Changing a nanobody against a DUF6504 protein

The target is a DUF6504 domain-containing protein from Chloroflexota, possibly a single domain of it: MSRFYAAGEKIAVETDEAQHPMSYIWQLQHYDVENIADHWRIDEDWWQQRLWRDYFKLTTTSGYLVLIYHDLVADNWYLQRVYD

The starting nanobody, numbered sequentially along its chain: QVQLVESGGGSVQAGGSLRLSCAASGSIDDSYSFGWFRQAPGKEREGVAALIVADGSTYYADSVKGRFTVSLDNAKNTVYLQMNSLKPEDTALYYCAAKVLYFDDDDRPKASSYWGQGTQVTVSA

Predicted structure:
């Protein structure tokens, strides 16, 4: 079964030296990363458009499971999904 | 699965205009990117125009910039290519394509590409 998704909401992310997320700010609230449960990269070249993203499924110390990604073309981070 | 159906191709004299349509079988959302491609006999398929639904960005090949416009009508689930000031060099089979981002069964983002059958554009000198 496939699910479609929106692009996500832009967030500010603090990373470690390996460019892994340590914390982020969403809706003026600060969230600390507890654990990165999954990490993968999409590198797709279609035509004049490179889709180059690092995805992180992670838990926060406040108890959320979220999916965020780093758009490596524009160097922006986005919150894709908050799991309940 | 997404199905794409092109229409609007035909024959026109140089300097004329045509508008191609690409109807998508499902609701278009921010996960979609659309492209128009063309292939002339004996040549490689080349990109012509693209539209990224998420932010509305558009892109054009240098050879068509200023003459072609790609647009989207969300209400009709249809992408258009307005082609003005047509030249004999624009003669080709034109394809609509979509790239769609989705989550697979393991909840990982994936991309799928879908292609229409093409519509012929012929421009006479």
């Amino acid at each position: 079964m496939s699910r479609f998704y929106a692009a996500g909401e832009k967030i500010a992310v603090e990373t470690d030296e390996a460019q892994h997320p340590m914390s982020y700010i969403w809706q003026l609230q600060h969230y600390d990363v507890e654990n990165i449960a999954d990490h993968w990269r999409i590198d797709e070249d279609w035509w004049q458009q490179r889709l180059w993203r690092d995805y992180f499924k992670l838990t926060t110390t406040s108890g959320y499971l979220v999916l965020i990604y780093h758009d490596l073309v524009a160097d922006n981070w986005y919150l894709q999904r908050v799991y309940d | 699965q997404v199905q794409l159906v092109e229409s609007g191709g035909g024959s026109v004299q140089a300097g004329g205009s045509l508008r191609l349509s690409c109807a998508a079988s499902g609701s278009i959302d921010d996960s979609y990117s659309f492209g128009w491609f063309r292939q002339a006999p004996g040549k490689e398929r080349e990109g012509v125009a693209a539209l990224i639904v998420a932010d509305g960005s558009t892109y054009y090949a240098d050879s068509v910039k200023g003459r072609f416009t790609v647009s989207l009508d969300n209400a009709k689930n249809t992408v258009y290519l307005q082609m003005n000031s047509l030249k004999p060099e624009d003669t080709a089979l034109y394809y609509c394509a979509a790239k769609v981002l989705y989550f697979d069964d393991d909840d990982r983002p994936k991309a799928s590409s879908y292609w229409g059958q093409g519509t012929q554009v012929t421009v006479s000198a």

All structures and binding effects described here are computed predictions, and none has been measured.

What happens when the starting nanobody receives D30S+L101P, in CDR1 and CDR3?

Prediction: Computed binding goes down. The changes remove a negative charge and stiffen a loop, but neither design settles into a reliable position on the target, so contacts cannot explain the loss. The starting design remains the parent, the best so far.

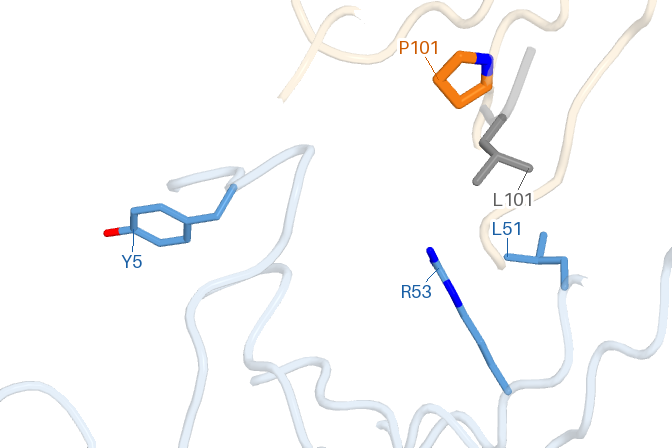
L101P near target Tyr5, Leu51 and Arg53, with the old side chain gray, the new one orange and target residues blue. In every panel, a dashed line is a polar contact in that particular model; the text counts only contacts that most of the models share.

How does Y59G+D104T, in CDR2 and CDR3, compare with the parent?

Prediction: The two come out about level. Removing an aromatic ring and a charge leaves the binder's placement uncertain, and the parent stays.

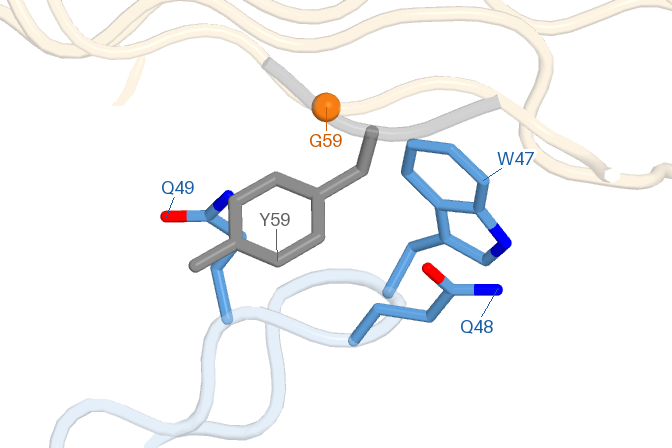
Y59G near target Trp47, Gln48 and Gln49.

What about Y32L+A111K, in CDR1 and CDR3?

Prediction: This variant is less likely to bind, by the model. It trades a ring for leucine and a methyl group for a long, charged chain. With no dependable picture of the complex, the cause is unclear. Neither change is kept.

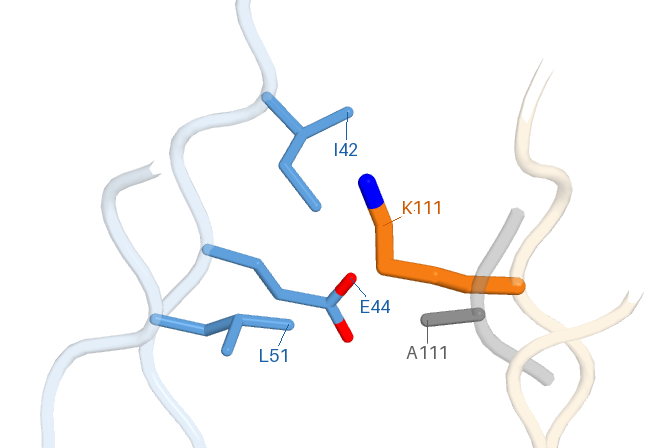
A111K near target Ile42, Glu44 and Leu51.

What does P109Y do in CDR3?

Prediction: It brings a large predicted gain and becomes the parent. The binder now has a well-defined position, with its Tyr109 lying against target Phe4, Tyr55 and Gln80 and making a backbone hydrogen bond to target Trp40. Proline restricts the backbone and has no amide hydrogen to donate, so removing it may be what lets the loop pair with this target strand.

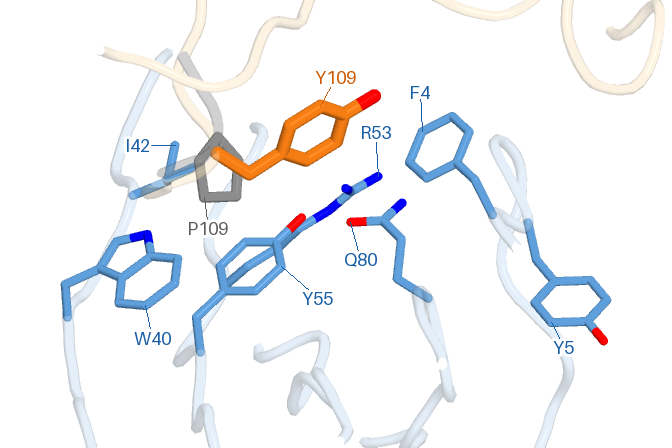
P109Y with target Phe4, Trp40, Tyr55 and Gln80.

How does the new parent respond to F103I+Y109S, both in CDR3?

Prediction: Computed binding falls sharply, and the variant is dropped. In the parent, binder Phe103 rests against target Phe4, Leu67 and Arg81, while binder Tyr109 also reaches Phe4. With both rings gone, the model can no longer place the binder reliably. Lost nonpolar surface is a plausible cause, though the two changes cannot be separated.

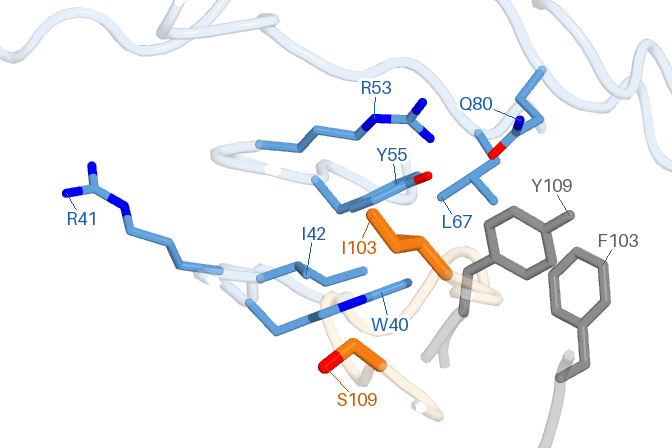
Y109S+F103I laid onto the earlier design's pose, near target Trp40, Tyr55, Leu67 and Gln80.

What follows from K99L+Y109V, also in CDR3?

Prediction: The variant comes out ahead in the prediction and takes over as parent. Binder Leu99 keeps lysine's contact with target Trp46 but gives up its hydrogen bond to the target's Gln49 backbone. Binder Val109 retains the backbone bond to target Trp40 and nestles against Trp40 and Tyr55, no longer reaching Phe4 or Gln80. Binder Ala49 adds a backbone bond to target Trp47. Leucine may suit the nonpolar ring, and valine the extended backbone of strand pairing; either could supply the gain.

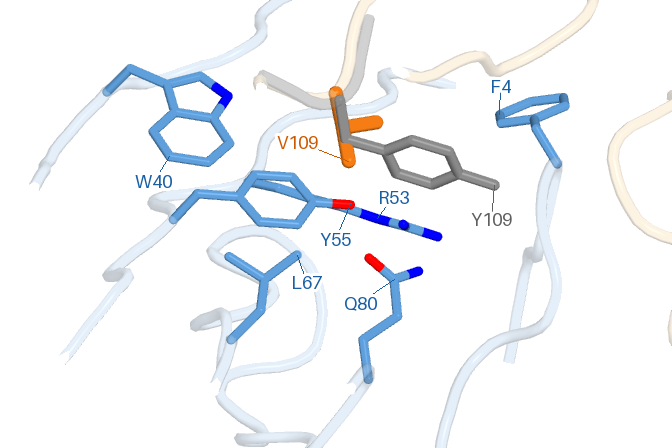
Y109V with target Phe4, Trp40, Tyr55 and Gln80.

Where does L101F+D107T, in the same loop, lead?

Prediction: It leads to a large predicted loss and is not kept. Binder Phe101 extends leucine's contact with target Tyr5 to Leu51 and Arg53. However, binder Asp107 formed salt bridges with target Lys57 and Arg81, and both touched and hydrogen-bonded to Tyr83, whereas threonine only grazes Lys57. Removing the negative charge from this basic patch probably outweighs anything the ring adds.

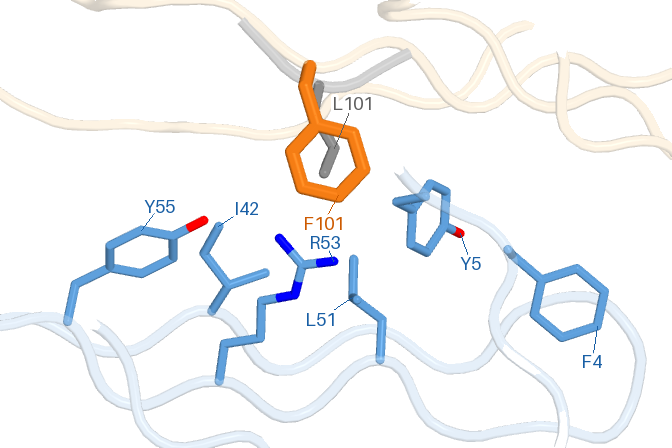
L101F with target Tyr5, Leu51 and Arg53.

What is the effect of F34Y+I52R, in CDR1 and CDR2?

Prediction: Computed binding goes up, making this the parent. The changed residues themselves explain little. Binder position 34 loses a faint contact with target Trp46, and position 52 leaves target Phe4 to brush Gln49. Nearby, binder Ser33 gains hydrogen bonds to target Trp46 and Gln49, and binder Tyr32 meets target Leu51, although the Ala49 bond to target Trp47 disappears. The benefit may come from reseating CDR1.

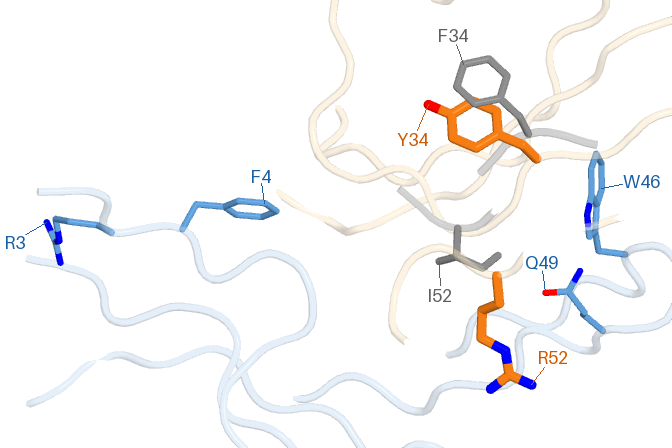
I52R+F34Y with target Phe4, Trp46 and Gln49.

What does A111K do on its own in this parent's CDR3?

Prediction: The variant is much less likely to bind, by the model, and is set aside. Like alanine, binder Lys111 touches target Glu44, and it adds a salt bridge there. Yet binder Val109 loses both its backbone bond and its packing with target Trp40, and binder Leu99 leaves target Leu51. The long side chain seems to displace CDR3, at a cost that neither the charge pair nor new contacts with target Gln48 and Gln80 repay.

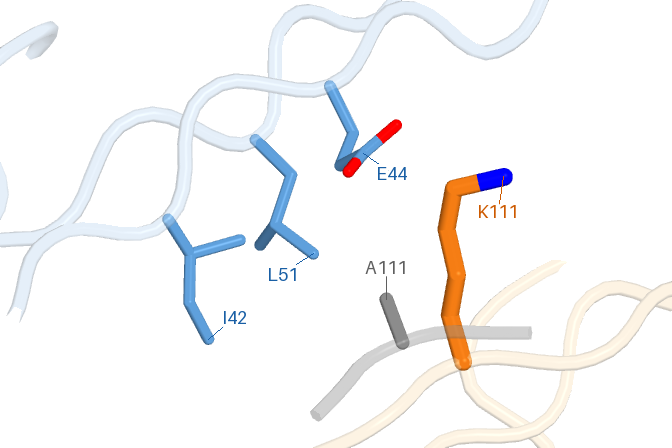
A111K with target Ile42, Glu44 and Leu51.

How does L101I+D107S, both in CDR3, fare?

Prediction: It comes out behind in the prediction, so the parent stands. Binder Ile101 touches target Leu51 just as leucine does in this parent. Binder Ser107 keeps only a glancing contact with target Lys57, losing the salt bridges and the hold on Tyr83. Binder Phe103 and Val109 also slip off target Leu67 and Ile42, respectively. As with threonine, a hydroxyl appears to be a poor substitute for the charge at 107.

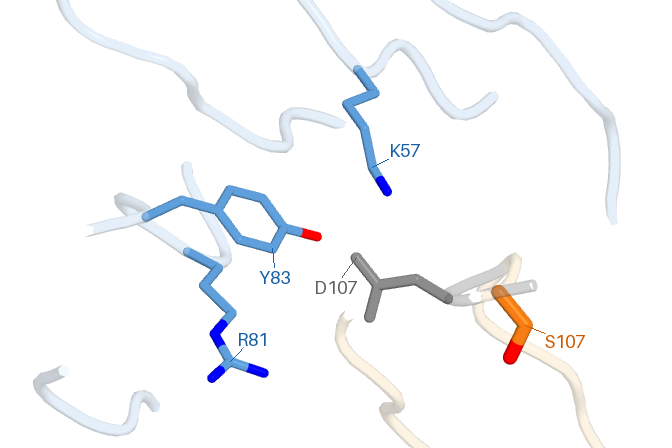
D107S with target Lys57, Arg81 and Tyr83.

What comes of K110R+S113L, further along CDR3?

Prediction: Computed binding is about the same, and the parent is retained. Either basic residue at binder position 110 just skims target Ile42, and either serine or leucine at 113 rests on target Trp46. A few contacts shift elsewhere, but the extra nonpolar bulk brings no evident benefit.

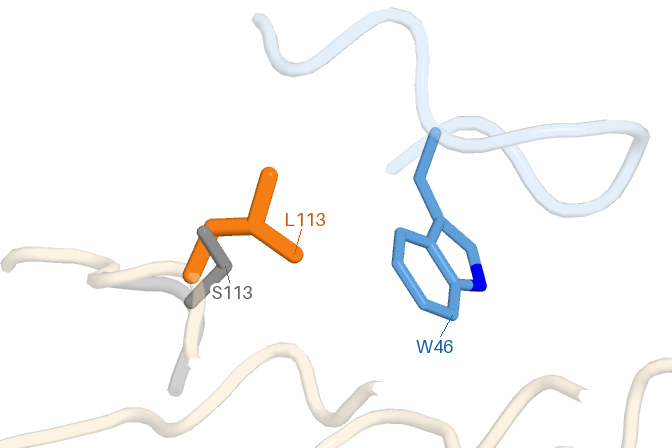
S113L with target Trp46.

How does the model judge D30G+R108L, in CDR1 and CDR3?

Prediction: There is no clear gain or loss, and neither change carries forward. Binder Asp30 had only a light touch on target Phe4 and Ala6 for glycine to lose. Binder Leu108 gives up arginine's salt bridge to target Asp38 but still lies against Trp40. That bridge looks dispensable, at least in this combination.

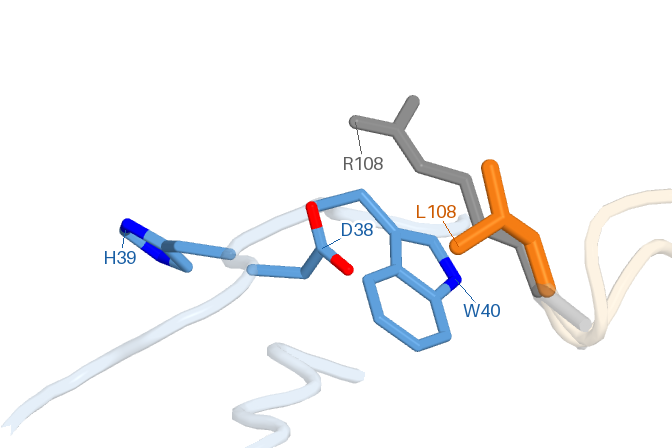
R108L with target Asp38, His39 and Trp40.

And S33R+R108H, in the same two loops?

Prediction: The result is a predicted loss, leaving the parent in place. Binder Ser33 hydrogen-bonded to target Trp46 and Gln49. Arginine there bonds to the Gln49 backbone and touches Leu51, but loses Trp46 and puts its positive charge near target Arg53, while binder Tyr32 leaves Leu51. Binder His108 stays against target Trp40 and hydrogen-bonds to Asp38 in place of the salt bridge. Since leucine was tolerated at 108, Arg33 is the likelier cause.

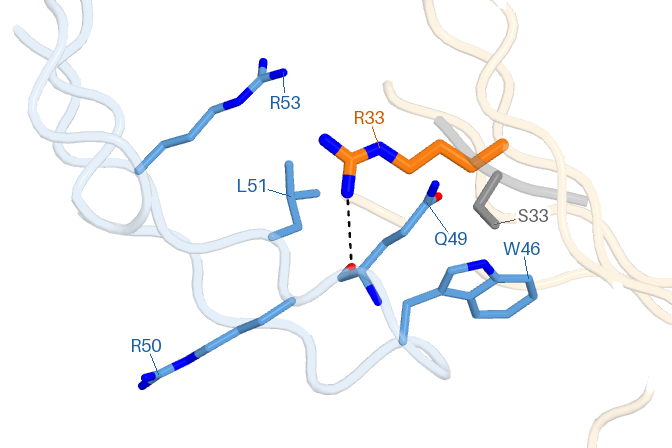
S33R with target Trp46, Gln49, Leu51 and Arg53.

What happens with A97F+R108M, at the base and middle of CDR3?

Prediction: Computed binding drops, and the variant is discarded. Binder Met108 resembles the earlier leucine, keeping target Trp40 without the Asp38 bridge. Binder Phe97 touches target Trp46 as alanine did, but binder Ser33 loses its hydrogen bond to that tryptophan. The larger ring may disturb the fit around Trp46, even though binder Asp30 gains a salt bridge to target Arg53.

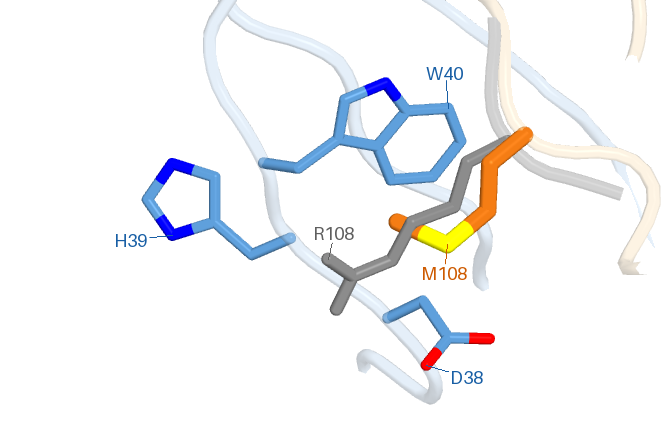
R108M with target Asp38, His39 and Trp40.

How does S33R+V109P, in CDR1 and CDR3, compare?

Prediction: It falls far behind in the prediction and is not adopted. Binder Arg33 again bonds to the target's Gln49 backbone and lacks serine's hydrogen bond to Trp46. Binder Pro109 still touches target Trp40 and Tyr55, but loses Ile42 and the backbone bond to Trp40. Both changes may contribute, and the result fits the earlier gain from removing this proline.

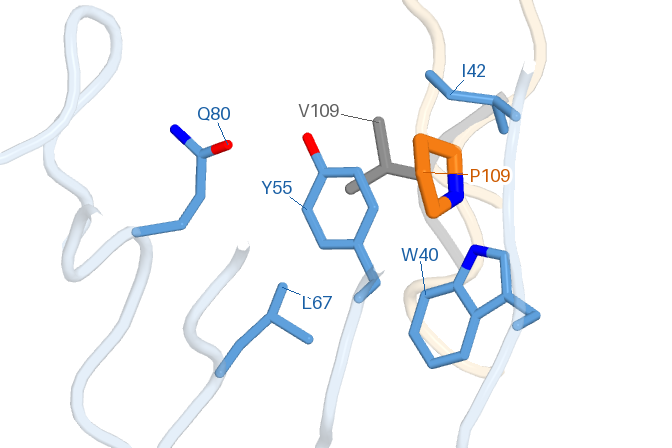
V109P with target Trp40, Ile42 and Tyr55.

What does S33G+F103L, again in CDR1 and CDR3, produce?

Prediction: The variant is about as likely to bind, by the model, so the parent stays. Binder Gly33 loses serine's hydrogen bonds and hardly reaches target Trp46. Binder Leu103 shifts from target Phe4, Leu67 and Arg81 to Tyr5, while binder Asp107 gains a backbone bond to target Lys57. Small size may matter more than hydrogen bonding at 33, and leucine seems to find an alternative nonpolar seat.

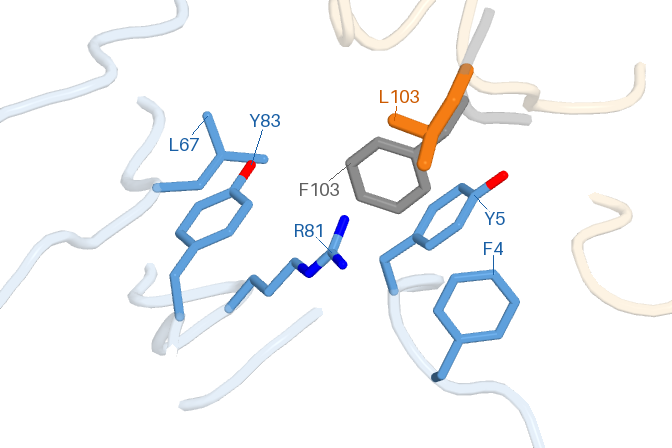
F103L with target Phe4, Tyr5, Leu67 and Arg81.

What about D30Q+Y59P, in CDR1 and CDR2?

Prediction: This pair gives a predicted gain and becomes the parent. Where aspartate made only faint contact, binder Gln30 leans on target Ala6 and hydrogen-bonds to its backbone. Binder Pro59 preserves tyrosine's contacts with target Gln48 and Gln49, and binder Asp107 adds a backbone bond to target Lys57. Glutamine's longer reach and ability to donate hydrogen bonds may help, as may proline's rigidity, but neither is tested alone.

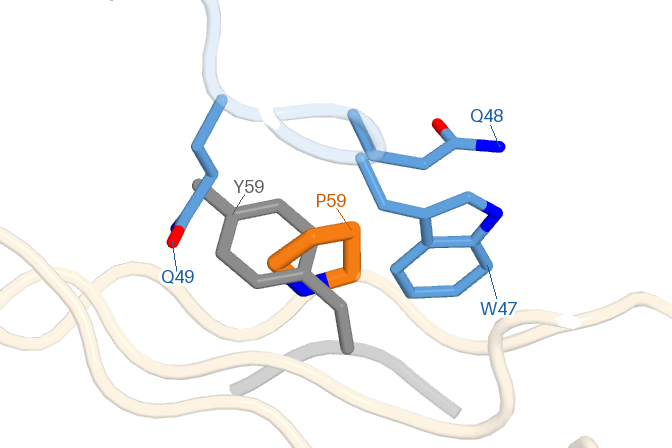
Y59P with target Trp47, Gln48 and Gln49.

How does this parent take S57L+A97D, in CDR2 and CDR3?

Prediction: Computed binding declines, and both changes are dropped. Binder Leu57 loses serine's backbone bond to target Gln49. Binder Asp97 gains a hydrogen bond to target Trp46, but binder Ser33 loses its own. The bonds from binder Tyr32 to target Arg50 and from binder Arg52 to target Gln49 also vanish. A charge beside the tryptophan, bulk at 57, or both may unsettle this network.

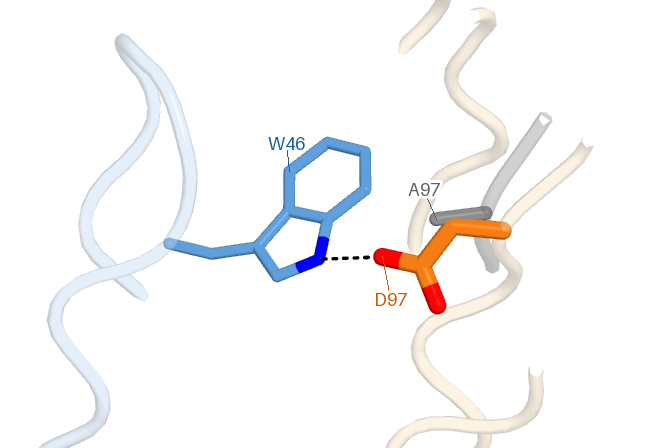
A97D with target Trp46.

What results from F103Y+A111L, both in CDR3?

Prediction: The predicted loss is large, and the parent is kept. Binder Tyr103 still meets target Phe4 and Leu67, trades Arg81 for Arg3, and hydrogen-bonds to Gln80. Binder Leu111 reaches beyond target Glu44 to Ile42 and Leu51. Meanwhile, binder Leu99 loses target Leu51, as it did with Lys111, and binder Ser113 loses target Trp46. Crowding at 111 is the likely explanation, though the tyrosine may contribute.

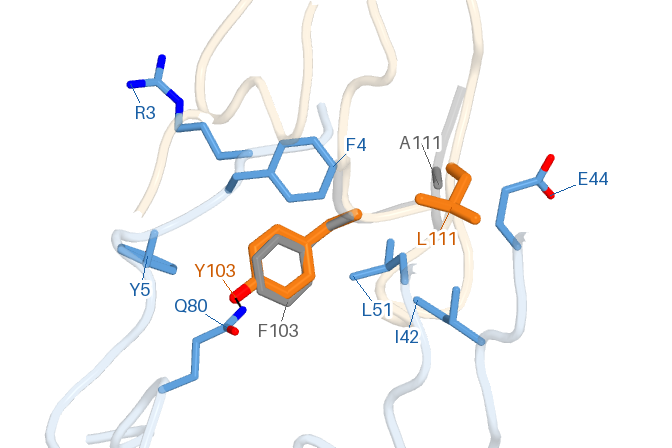
F103Y+A111L with target Arg3, Phe4, Ile42, Glu44, Leu51 and Gln80.

The best design overall carries D30Q+F34Y+I52R+Y59P+K99L+P109V. It has a confidently modelled interface and comes out far ahead of the start in the prediction.

Its sequence is: QVQLVESGGGSVQAGGSLRLSCAASGSIDQSYSYGWFRQAPGKEREGVAALRVADGSTPYADSVKGRFTVSLDNAKNTVYLQMNSLKPEDTALYYCAALVLYFDDDDRVKASSYWGQGTQVTVSA

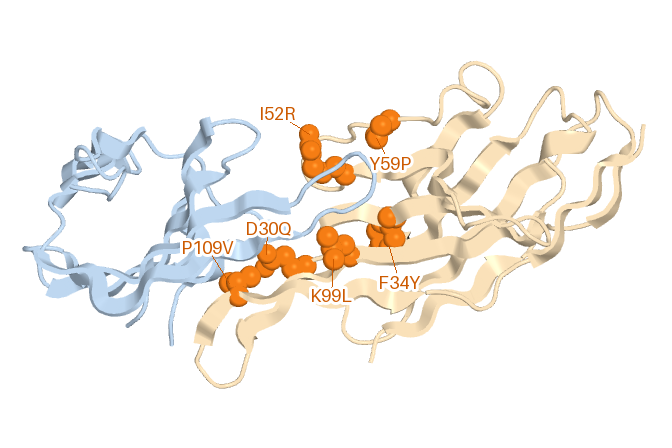
The whole final complex, with the target pale blue, the binder pale orange and side chains that differ from the start as orange spheres.

For this target, the predictions favor a CDR3 that pairs with the strand at target Trp40. Binder position 109 should keep its backbone hydrogen bond and offer nonpolar surface, with valine or tyrosine rather than proline. Aspartate is favored at binder 107, facing target Lys57, Arg81 and Tyr83; both variants with a neutral replacement show predicted losses. Binder Phe103 covers target Phe4, Leu67 and Arg81, and leucine appears tolerable there. Binder 108 lies against target Trp40, and its charge seems optional.

Around the target loop from Trp46 to Arg50, the predictions favor small residues at binder 33 and 97, leucine at 99, and the backbone bonds that binder Arg52 and Ser57 make to target Gln49. Binder Phe37, Ala50 and Ala61 surround target Trp47, while Gln30 and Pro59, favored as a pair, meet target Ala6 and Gln48 to Gln49. Alanine is preferred at binder 111, beside target Glu44. The choices to avoid are a large side chain at 111, arginine at 33, and probably bulk or charge at 97: they make contacts of their own, but come with lost contacts nearby and lower computed binding.